# Two Helices on a C39 Peptidase: A Workshop on Interface Chemistry

## The problem this site poses

The target is a C39 family peptidase from Gammaproteobacteria. The patch of interest is mixed. Y18, I43, M47, P52, A53, V55, A56 and F60 offer a greasy, uneven surface, while D17, E44, D51 and E57 place negative charge around it. A binder has to fill the greasy part snugly and still answer the acids.

The binder is a small protein of 85 residues, and it meets this patch with helix 1 and helix 3. Mutations are tried in turn, each on the best design so far. Every structure and every effect on binding described here is computed, not measured, and may be mistaken.

Target sequence: ESMQERRYRNVVRQHTDYSCGAAALATILRHAYHLDTDEATVIEGMMGVSDPALVAERGFSLLDIKRYVESLGMRGRGYRIDETRLRTLRVPGLVLMDVRGFRHFVVLTQVRTGIVEVADPILGNRSLALPEFLAAWPSRAVFVV

Starting binder sequence: SEEEARAVERAIKAMRRHAEEALREARRRGSSPEIQARFKEIDDRLLRVLEALRTANPEEVKRLKEEASEYFWELFRVIREAARE

Structure prediction before any mutation:
């Protein structure tokens, strides 16, 4: 297994600047819920519930993601959580990171003492120090399917 | 309204930027001439919609937005096809 294969193991990669939400959701659906899906399938589904004009300007939104998840018969819920609740989270969650103004969806896969594991549709699996993650996560919101 | 037309114009310009980037990436990766031509055609069609928008009445603005939206969704499909090459 190559270094690149390990970095992207269990990560659905995004293929466009505006599809990180779709790729992140596909990671959750494929690897946490074992659905046979990929970025393209999720994008096509979200196209049915999205405004293309808004997608072109800002990418797929959490609202687009929620609508699509509900169309699959699942329930998505957004929670605003603090650090204590973050440490007790036991399911993968979709979070929107903001690094110097670049907003980007990743999958929060695990929280350990001082370390946050994410599946990033661009960069692959990454470990972040907890203070670094908190600084890049101003909303404190997590979306759970 | 004039506000709606401006919002549609902004969106179509964003769609064109995405099509232009897709074409640049296709060229960099050496995608087939057919794939490159499809990206170029999508951008050309979006440009024609943008030009038509200049003189559009409110009903035409809505129709042009829908037309551009179809081209933008086609962009996703071509990107998917390019990835299979």
């Amino acid at each position: 297994e190559s270094m690149q294969e390990r970095r992207y193991r269990n990560v659905v990669r995004q293929h466009t600047d505006y599809s990180c939400g779709a790729a992140a959701l596909a990671t959750i659906l494929r690897h946490a819920y074992h659905l046979d899906t990929d970025e393209a399938t999720v994008i096509e589904g979200m196209m049915g519930v999205s405004d293309p004009a808004l997608v072109a300007e800002r990418g797929f939104s959490l609202l687009d993601i929620k609508r699509y998840v509900e169309s699959l018969g699942m329930r998505g819920r957004g929670y605003r959580i603090d650090e204590t609740r973050l440490r007790t989270l036991r399911v993968p969650g979709l979070v929107l990171m903001d690094v110097r103004g670049f907003r980007h969806f990743v999958v929060l896969t695990q929280v350990r003492t001082g370390i946050v594991e994410v599946a990033d549709p661009i960069l692959g699996n990454r470990s972040l120090a907890l203070p670094e993650f908190l600084a890049a996560w101003p909303s404190r919101a997590v979306f759970v399917v | 309204s004039e506000e709606e037309a401006r919002a549609v114009e902004r969106a179509i310009k964003a769609m064109r930027r995405h099509a232009e980037e897709a074409l640049r990436e296709a060229r960099r990766r050496g995608s087939s001439p057919e794939i490159q031509a499809r990206f170029k055609e999508i951008d050309d069609r979006l440009l024609r919609v943008l030009e038509a928008l200049r003189t559009a009445n409110p009903e035409e603005v809505k129709r042009l937005k829908e037309e551009a939206s179809e081209y933008f969704w086609e962009l996703f499909r071509v990107i998917r096809e390019a990835a299979r090459e």

In the starting model, binder residues R10, K65 and R80 form salt bridges with the target's E57, D51 and E44. Between them, A11, A14, M15, H18, S69, F72, W73 and F76 cover the greasy surface. Binder residue E21 sits near the target's D17, which has the same charge.

## The middle of helix 3, and the helix ends

Q: F72 sits in the middle of the binder's helix 3, facing the target. What does the mutation F72L do?

A: It is predicted to impair binding severely, so F72 stays. In the starting design, F72 lies against the target's Y18, P52, V55 and A56. For L72 the model offers no placement that can be trusted, so its new contacts are unknown. Leucine is smaller and has no aromatic ring, and it probably fills this spot less well.

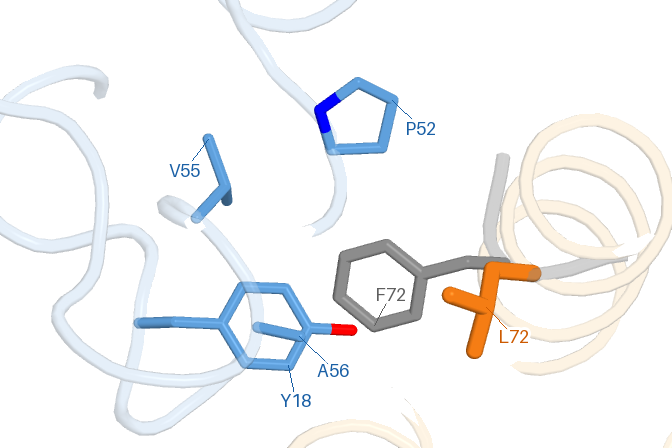
Close-up of F72L laid onto the earlier design's pose, with the old side chain in gray, the new one in orange and the target's Y18, P52, V55 and A56 in blue. Throughout, dashed lines are the polar contacts of just the one model drawn; only those that persist from model to model count as bonds in the text.

Q: A83 lies near the end of helix 3, at the edge of the interface. What does A83L do?

A: This variant is predicted to bind better, by a clear margin, and L83 becomes part of the best design so far. A83 has no lasting contact with the target, whereas L83 rests against the target's H15. The likely reason is size: leucine reaches a neighbor that alanine is too short to touch.

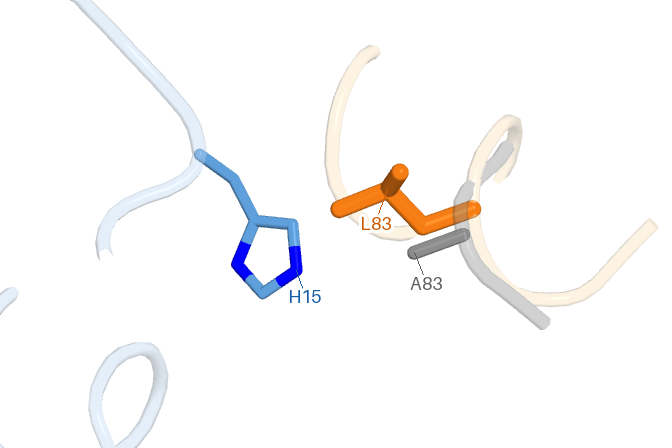
Close-up of A83L, with the target's H15.

Q: R27 is toward the far end of helix 1. What happens with R27E, which reverses its charge?

A: The mutation is expected to be harmless, with essentially no change, and the best design so far keeps R27. Neither R27 nor E27 holds a steady contact with the target. Even a full reversal of charge seems to matter little this far from the interface.

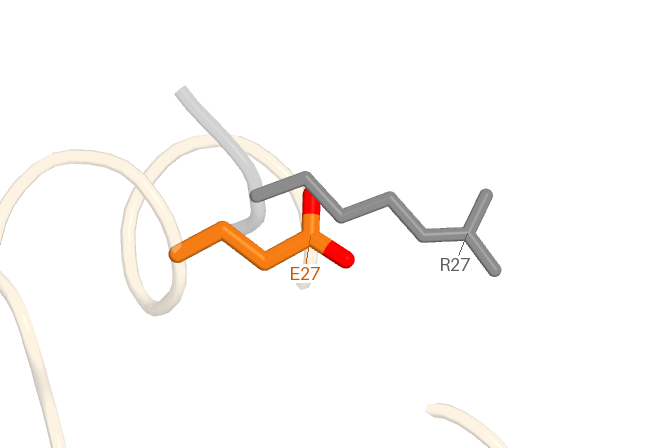
Close-up of R27E, where no target residue is close enough to be drawn.

## Where both helices meet the target's P52 to E57 stretch

Q: A11 is on the target-facing side of helix 1, and F72 is across from it on helix 3. What does the pair A11S and F72M do?

A: The pair is predicted to be very harmful, and neither mutation is kept. Beforehand, A11 sits against the target's A53, and F72 covers Y18, P52, V55 and A56. Neither S11 nor M72 gets a reliable placement in the model. Methionine is flexible and lacks the ring, which may again be the weakness at position 72, but the two mutations are not tested apart.

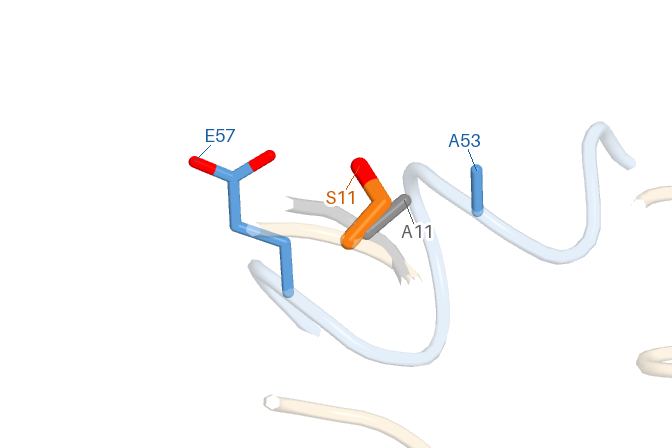
Close-up of A11S, with the target's A53 and E57.

Q: E66 and F76 are both on helix 3, F76 on the side facing the target. What does the pair E66A and F76V do?

A: Together they are predicted to improve binding greatly, and both enter the best design so far. Position 66 has no steady target contact before or after. F76 lies against the target's A40, I43 and M47, while the smaller V76 sits against Y18 and M47. Nearby, the binder's M15 gains contact with A53, and R77 gains contact with M47. A slimmer side chain at 76 may let its neighbors settle closer, though no variant separates the two mutations.

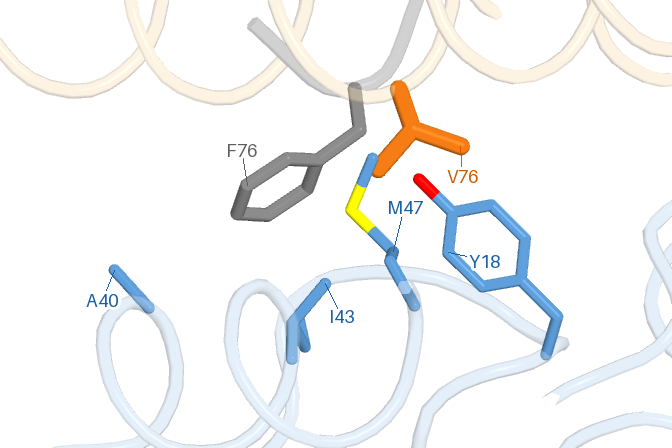
Close-up of F76V, with the target's Y18, A40, I43 and M47.

Q: F72 and V76 are one helical turn apart on helix 3. What if both become isoleucine, as F72I and V76I?

A: The predicted effect is strongly negative, and F72 and V76 remain. I72 keeps the target's P52 and A56 but loses V55, and I76 keeps Y18 but loses M47. On helix 1, A14 lets go of A56 and E57, and M15 lets go of A53. R80 does gain I43. Isoleucine is greasy enough, so shape is the likelier problem: it is smaller than phenylalanine and bulkier than valine. How much each mutation contributes is unknown.

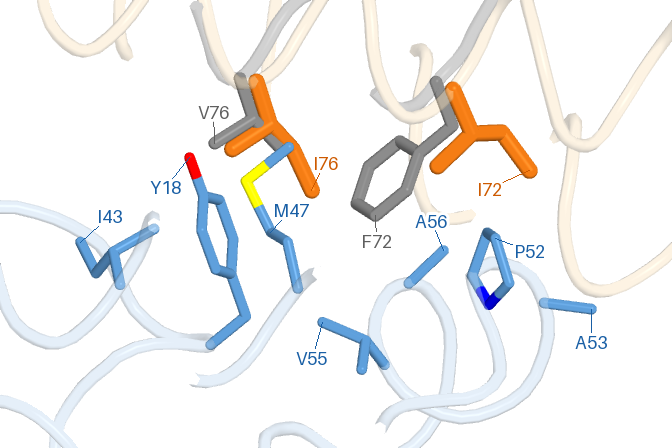
Close-up of F72I and V76I, with the target's Y18, I43, M47, P52, A53, V55 and A56.

## The D17 corner and the A56 to E57 edge

Q: E21 is on helix 1 near the target's D17, and I79 is on helix 3. What does the pair E21R and I79V do?

A: The pair is expected to help, clearly though not dramatically, and both mutations join the best design so far. E21 has no steady contact, while R21 lies along the target's D17 and forms a salt bridge with it. I79 rests on T16 and Y18, and the shorter V79 touches them only lightly. Swapping a like charge for an opposite one is a plausible source of the gain, but I79V came along with it and may also play a part.

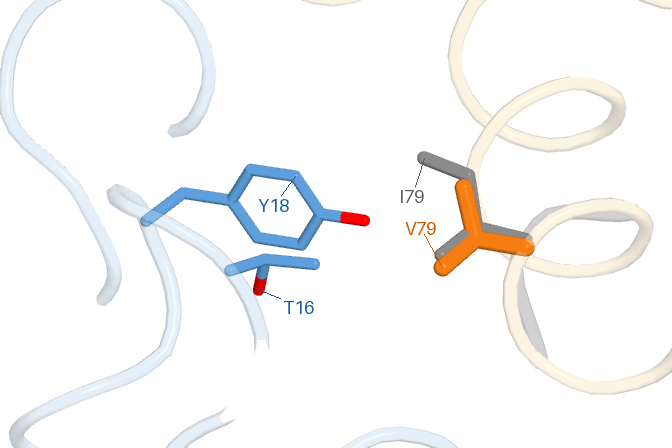
Close-up of I79V, with the target's T16 and Y18.

Q: A14 is on the inner face of helix 1, and L83 is near the end of helix 3. What does the pair A14E and L83I do?

A: This variant is predicted to bind much worse, so A14 and L83 stay. A14 touches the target's A56 and E57, whereas E14 keeps only E57. I83 still rests on H15. Elsewhere, K65 loses its salt bridge with D51, and R77 loses M47. Placing an acid beside the acidic E57 is a likely cause of trouble, although L83I cannot be cleared of a share.

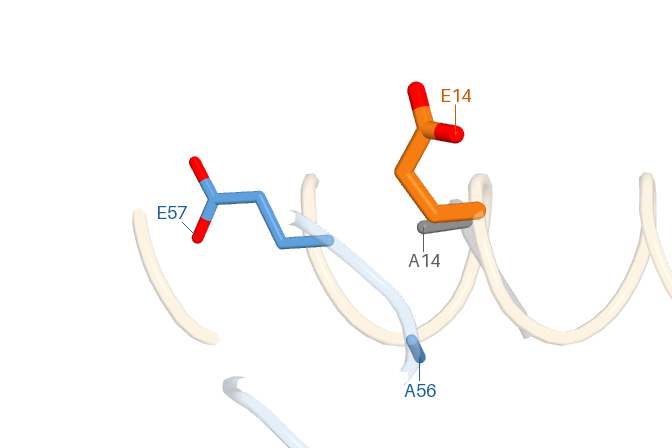
Close-up of A14E, with the target's A56 and E57.

Q: What does A14S, a small polar replacement at the same place on helix 1, do by itself?

A: It is predicted to be harmless, leaving binding about where it was, and the best design so far keeps A14. S14 holds the same two target residues, A56 and E57. Serine is only slightly larger than alanine, so it probably fits in nearly the same space.

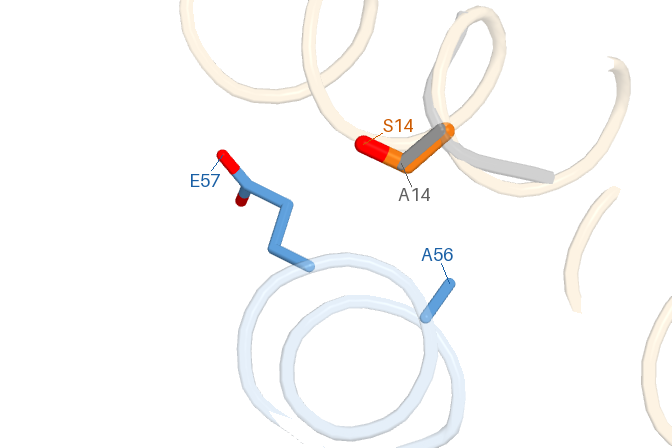
Close-up of A14S, with the target's A56 and E57.

## Around the target's M47 and P52

Q: A7 is near the start of helix 1, and V76 is in the core of the helix 3 contact. What does the pair A7Q and V76T do?

A: Binding is predicted to suffer badly, and neither mutation is adopted. V76 lies against the target's Y18 and M47, but T76 has only a light touch on A56. At position 7, a loose contact with E57 gives way to an equally loose one with D38. The whole binder shifts, and M15 loses A53 while R77 loses M47. Threonine is close to valine in size but carries a polar group, which may suit this greasy spot poorly. The pair leaves the blame unsettled.

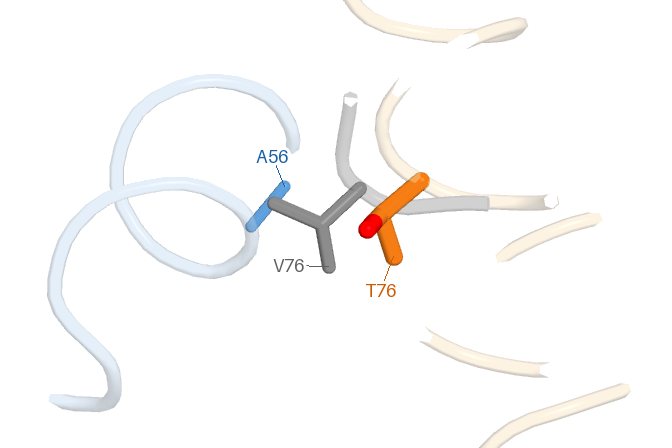
Close-up of V76T, with the old binder laid onto the new pose and the target's A56.

Q: S69 and W73 are neighbors on one face of helix 3. What does the pair S69I and W73I do?

A: The two together are expected to hurt binding greatly, and the best design so far is unchanged. I69 still rests on the target's P52, as S69 does. W73 covers M47, P52 and V55, while I73 has no steady contact at all. The binder also moves: F72 picks up M47, but V76 and R77 lose it, and A14 loses E57. Isoleucine lacks tryptophan's broad aromatic surface, a probable reason for the lost cover, though S69I is not tested alone.

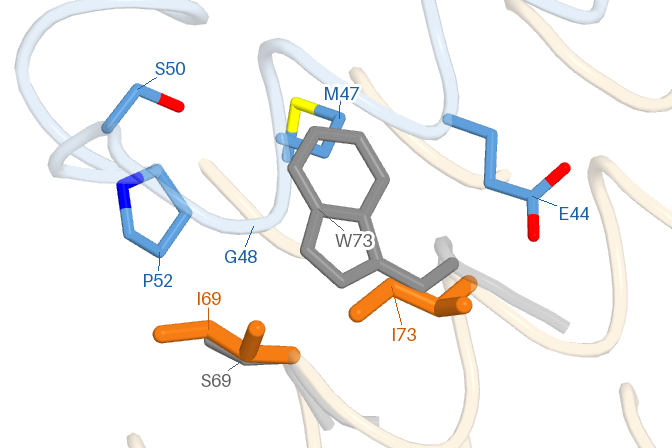
Close-up of W73I and S69I, with the old binder laid onto the new pose and the target's E44, M47, G48, S50 and P52.

## Back to helix 1 and its partners on helix 3

Q: A14 and M15 are adjacent on helix 1. What does the pair A14V and M15K do?

A: It is predicted to be very harmful, and A14 and M15 are retained. Before the change, A14 touches the target's A56 and E57, and M15 covers A53 and A56. The model cannot place V14 or K15 with any confidence. Lysine would bring a charge to a spot where methionine offers grease to two alanines, which may be costly, but the share due to A14V is unknown.

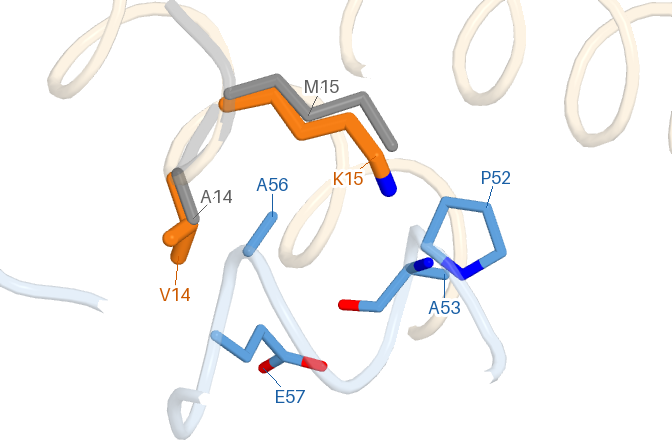
Close-up of M15K and A14V laid onto the earlier design's pose, with the target's P52, A53, A56 and E57.

Q: R21 is at the D17 corner on helix 1, and V76 is on helix 3. What does the pair R21H and V76S do?

A: The predicted effect is negative, plainly so but not extreme, and R21 and V76 stay. H21 comes only loosely near the target's D17, and the salt bridge is gone. S76 has just faint contact with Y18, I43 and M47. V79 gains T16, while R77 loses M47. Histidine is a weaker partner for an acid than arginine, and serine is small and polar; either could explain the loss.

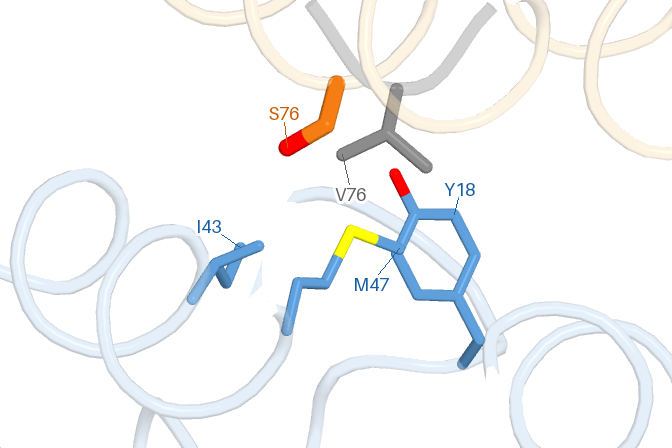
Close-up of V76S, with the target's Y18, I43 and M47.

Q: What does the pair A14M and F72Y do, with a longer side chain on helix 1 and an added hydroxyl on helix 3?

A: This pair is predicted to impair binding severely, and the best design so far keeps A14 and F72. M14 gives up the target's A56 and E57 for a faint contact with G48. Y72 lies against M47 and P52 and gains a hydrogen bond to S50, but no longer covers Y18, V55 or A56. H18 loses both Y18 and its hydrogen bond to the backbone of A56, and R21 no longer lies against D17. One new hydrogen bond apparently does not repay those losses; which mutation starts them is unclear.

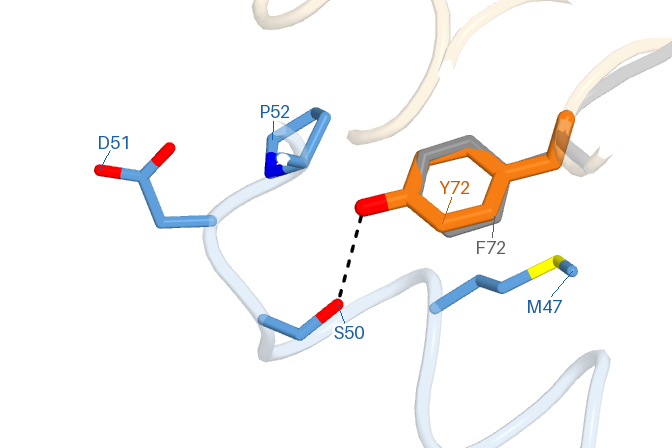
Close-up of F72Y, with the old binder laid onto the new pose and the target's M47, S50, D51 and P52.

Q: What does the pair A14L and M15G do, adding bulk at one helix 1 position and removing it at the next?

A: Binding is predicted to be far worse, and neither mutation is kept. The contacts of A14 with the target's A56 and E57, and of M15 with A53 and A56, have no dependable replacement in the model. Glycine has no side chain to cover the surface that methionine covers, a likely part of the loss, but leucine at 14 may matter as much.

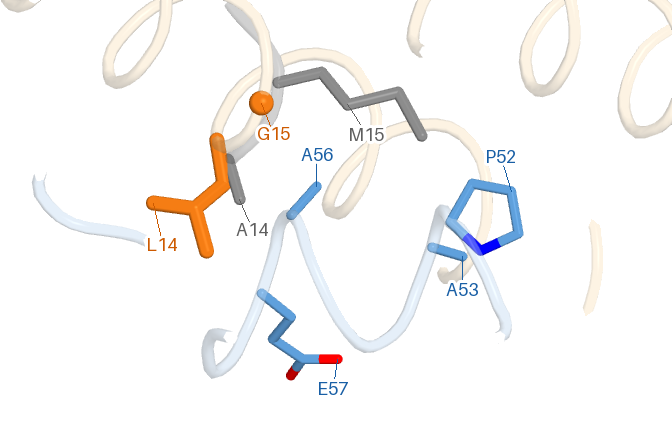
Close-up of A14L and M15G, with the target's P52, A53, A56 and E57.

Q: R77 is on helix 3, right after V76. What does R77E, a reversal of charge, do by itself?

A: It is expected to hurt binding greatly, and R77 remains. R77 lies against the target's M47, while E77 has no steady contact. The binder shifts, R21 no longer lies against D17, and K65 loses its salt bridge with D51. A negative charge is probably unwelcome on a surface that already carries several acids.

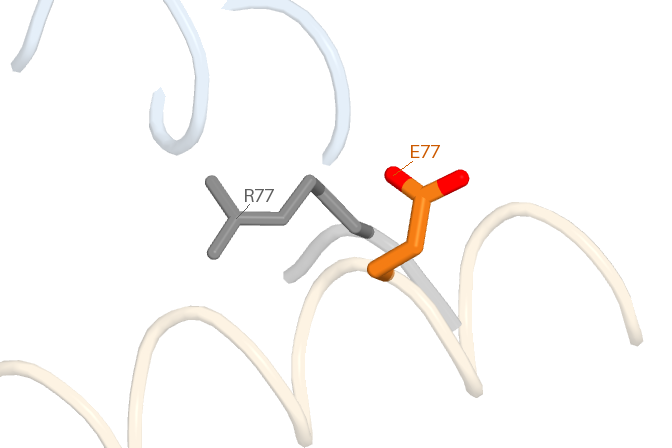
Close-up of R77E, with the old binder laid onto the new pose and no target residue close enough to be drawn.

## The design that results

The best design overall carries E21R, E66A, F76V, I79V and A83L, and it is predicted to bind far better than the starting one.

Final binder sequence: SEEEARAVERAIKAMRRHAERALREARRRGSSPEIQARFKEIDDRLLRVLEALRTANPEEVKRLKAEASEYFWELVRVVREALRE

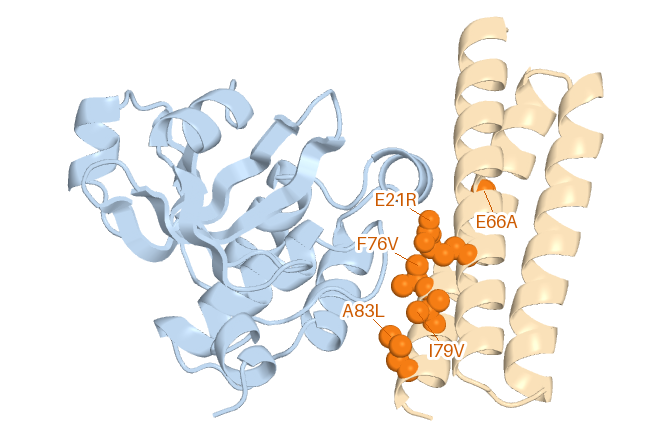
The whole final complex, with the target in pale blue, the binder in pale orange and the side chains that differ from the start as orange spheres.

## What this target wants from a binder

The predictions favor a greasy center with basic residues around it. On helix 3, position 72 wants phenylalanine. Leucine alone is predicted to be very costly, and methionine, isoleucine and tyrosine all fail in pairs. Tryptophan at 73 covers M47, P52 and V55, and the one pair that removes it does badly. Position 76 seems to want valine: phenylalanine gives way to it in a successful pair, while isoleucine, threonine and serine appear only in pairs that lose.

On helix 1, position 14 should stay small. Serine is tolerated there, whereas glutamate, valine, methionine and leucine all come in losing pairs. Methionine at 15 is worth keeping, since lysine and glycine both appear in poor variants, though never alone.

Around the rim, the target's acids call for positive charge. R10 faces E57, K65 faces D51, and R21 faces D17. R77 also matters, as its reversal alone is predicted to be very harmful. At the edge, leucine at 83 gains H15 and is expected to help by itself.

What to avoid, then, is acid near the target's acids, polar groups in the greasy center, and extra bulk where helix 1 runs close to A56. Positions far from the surface, such as 27, appear free to vary.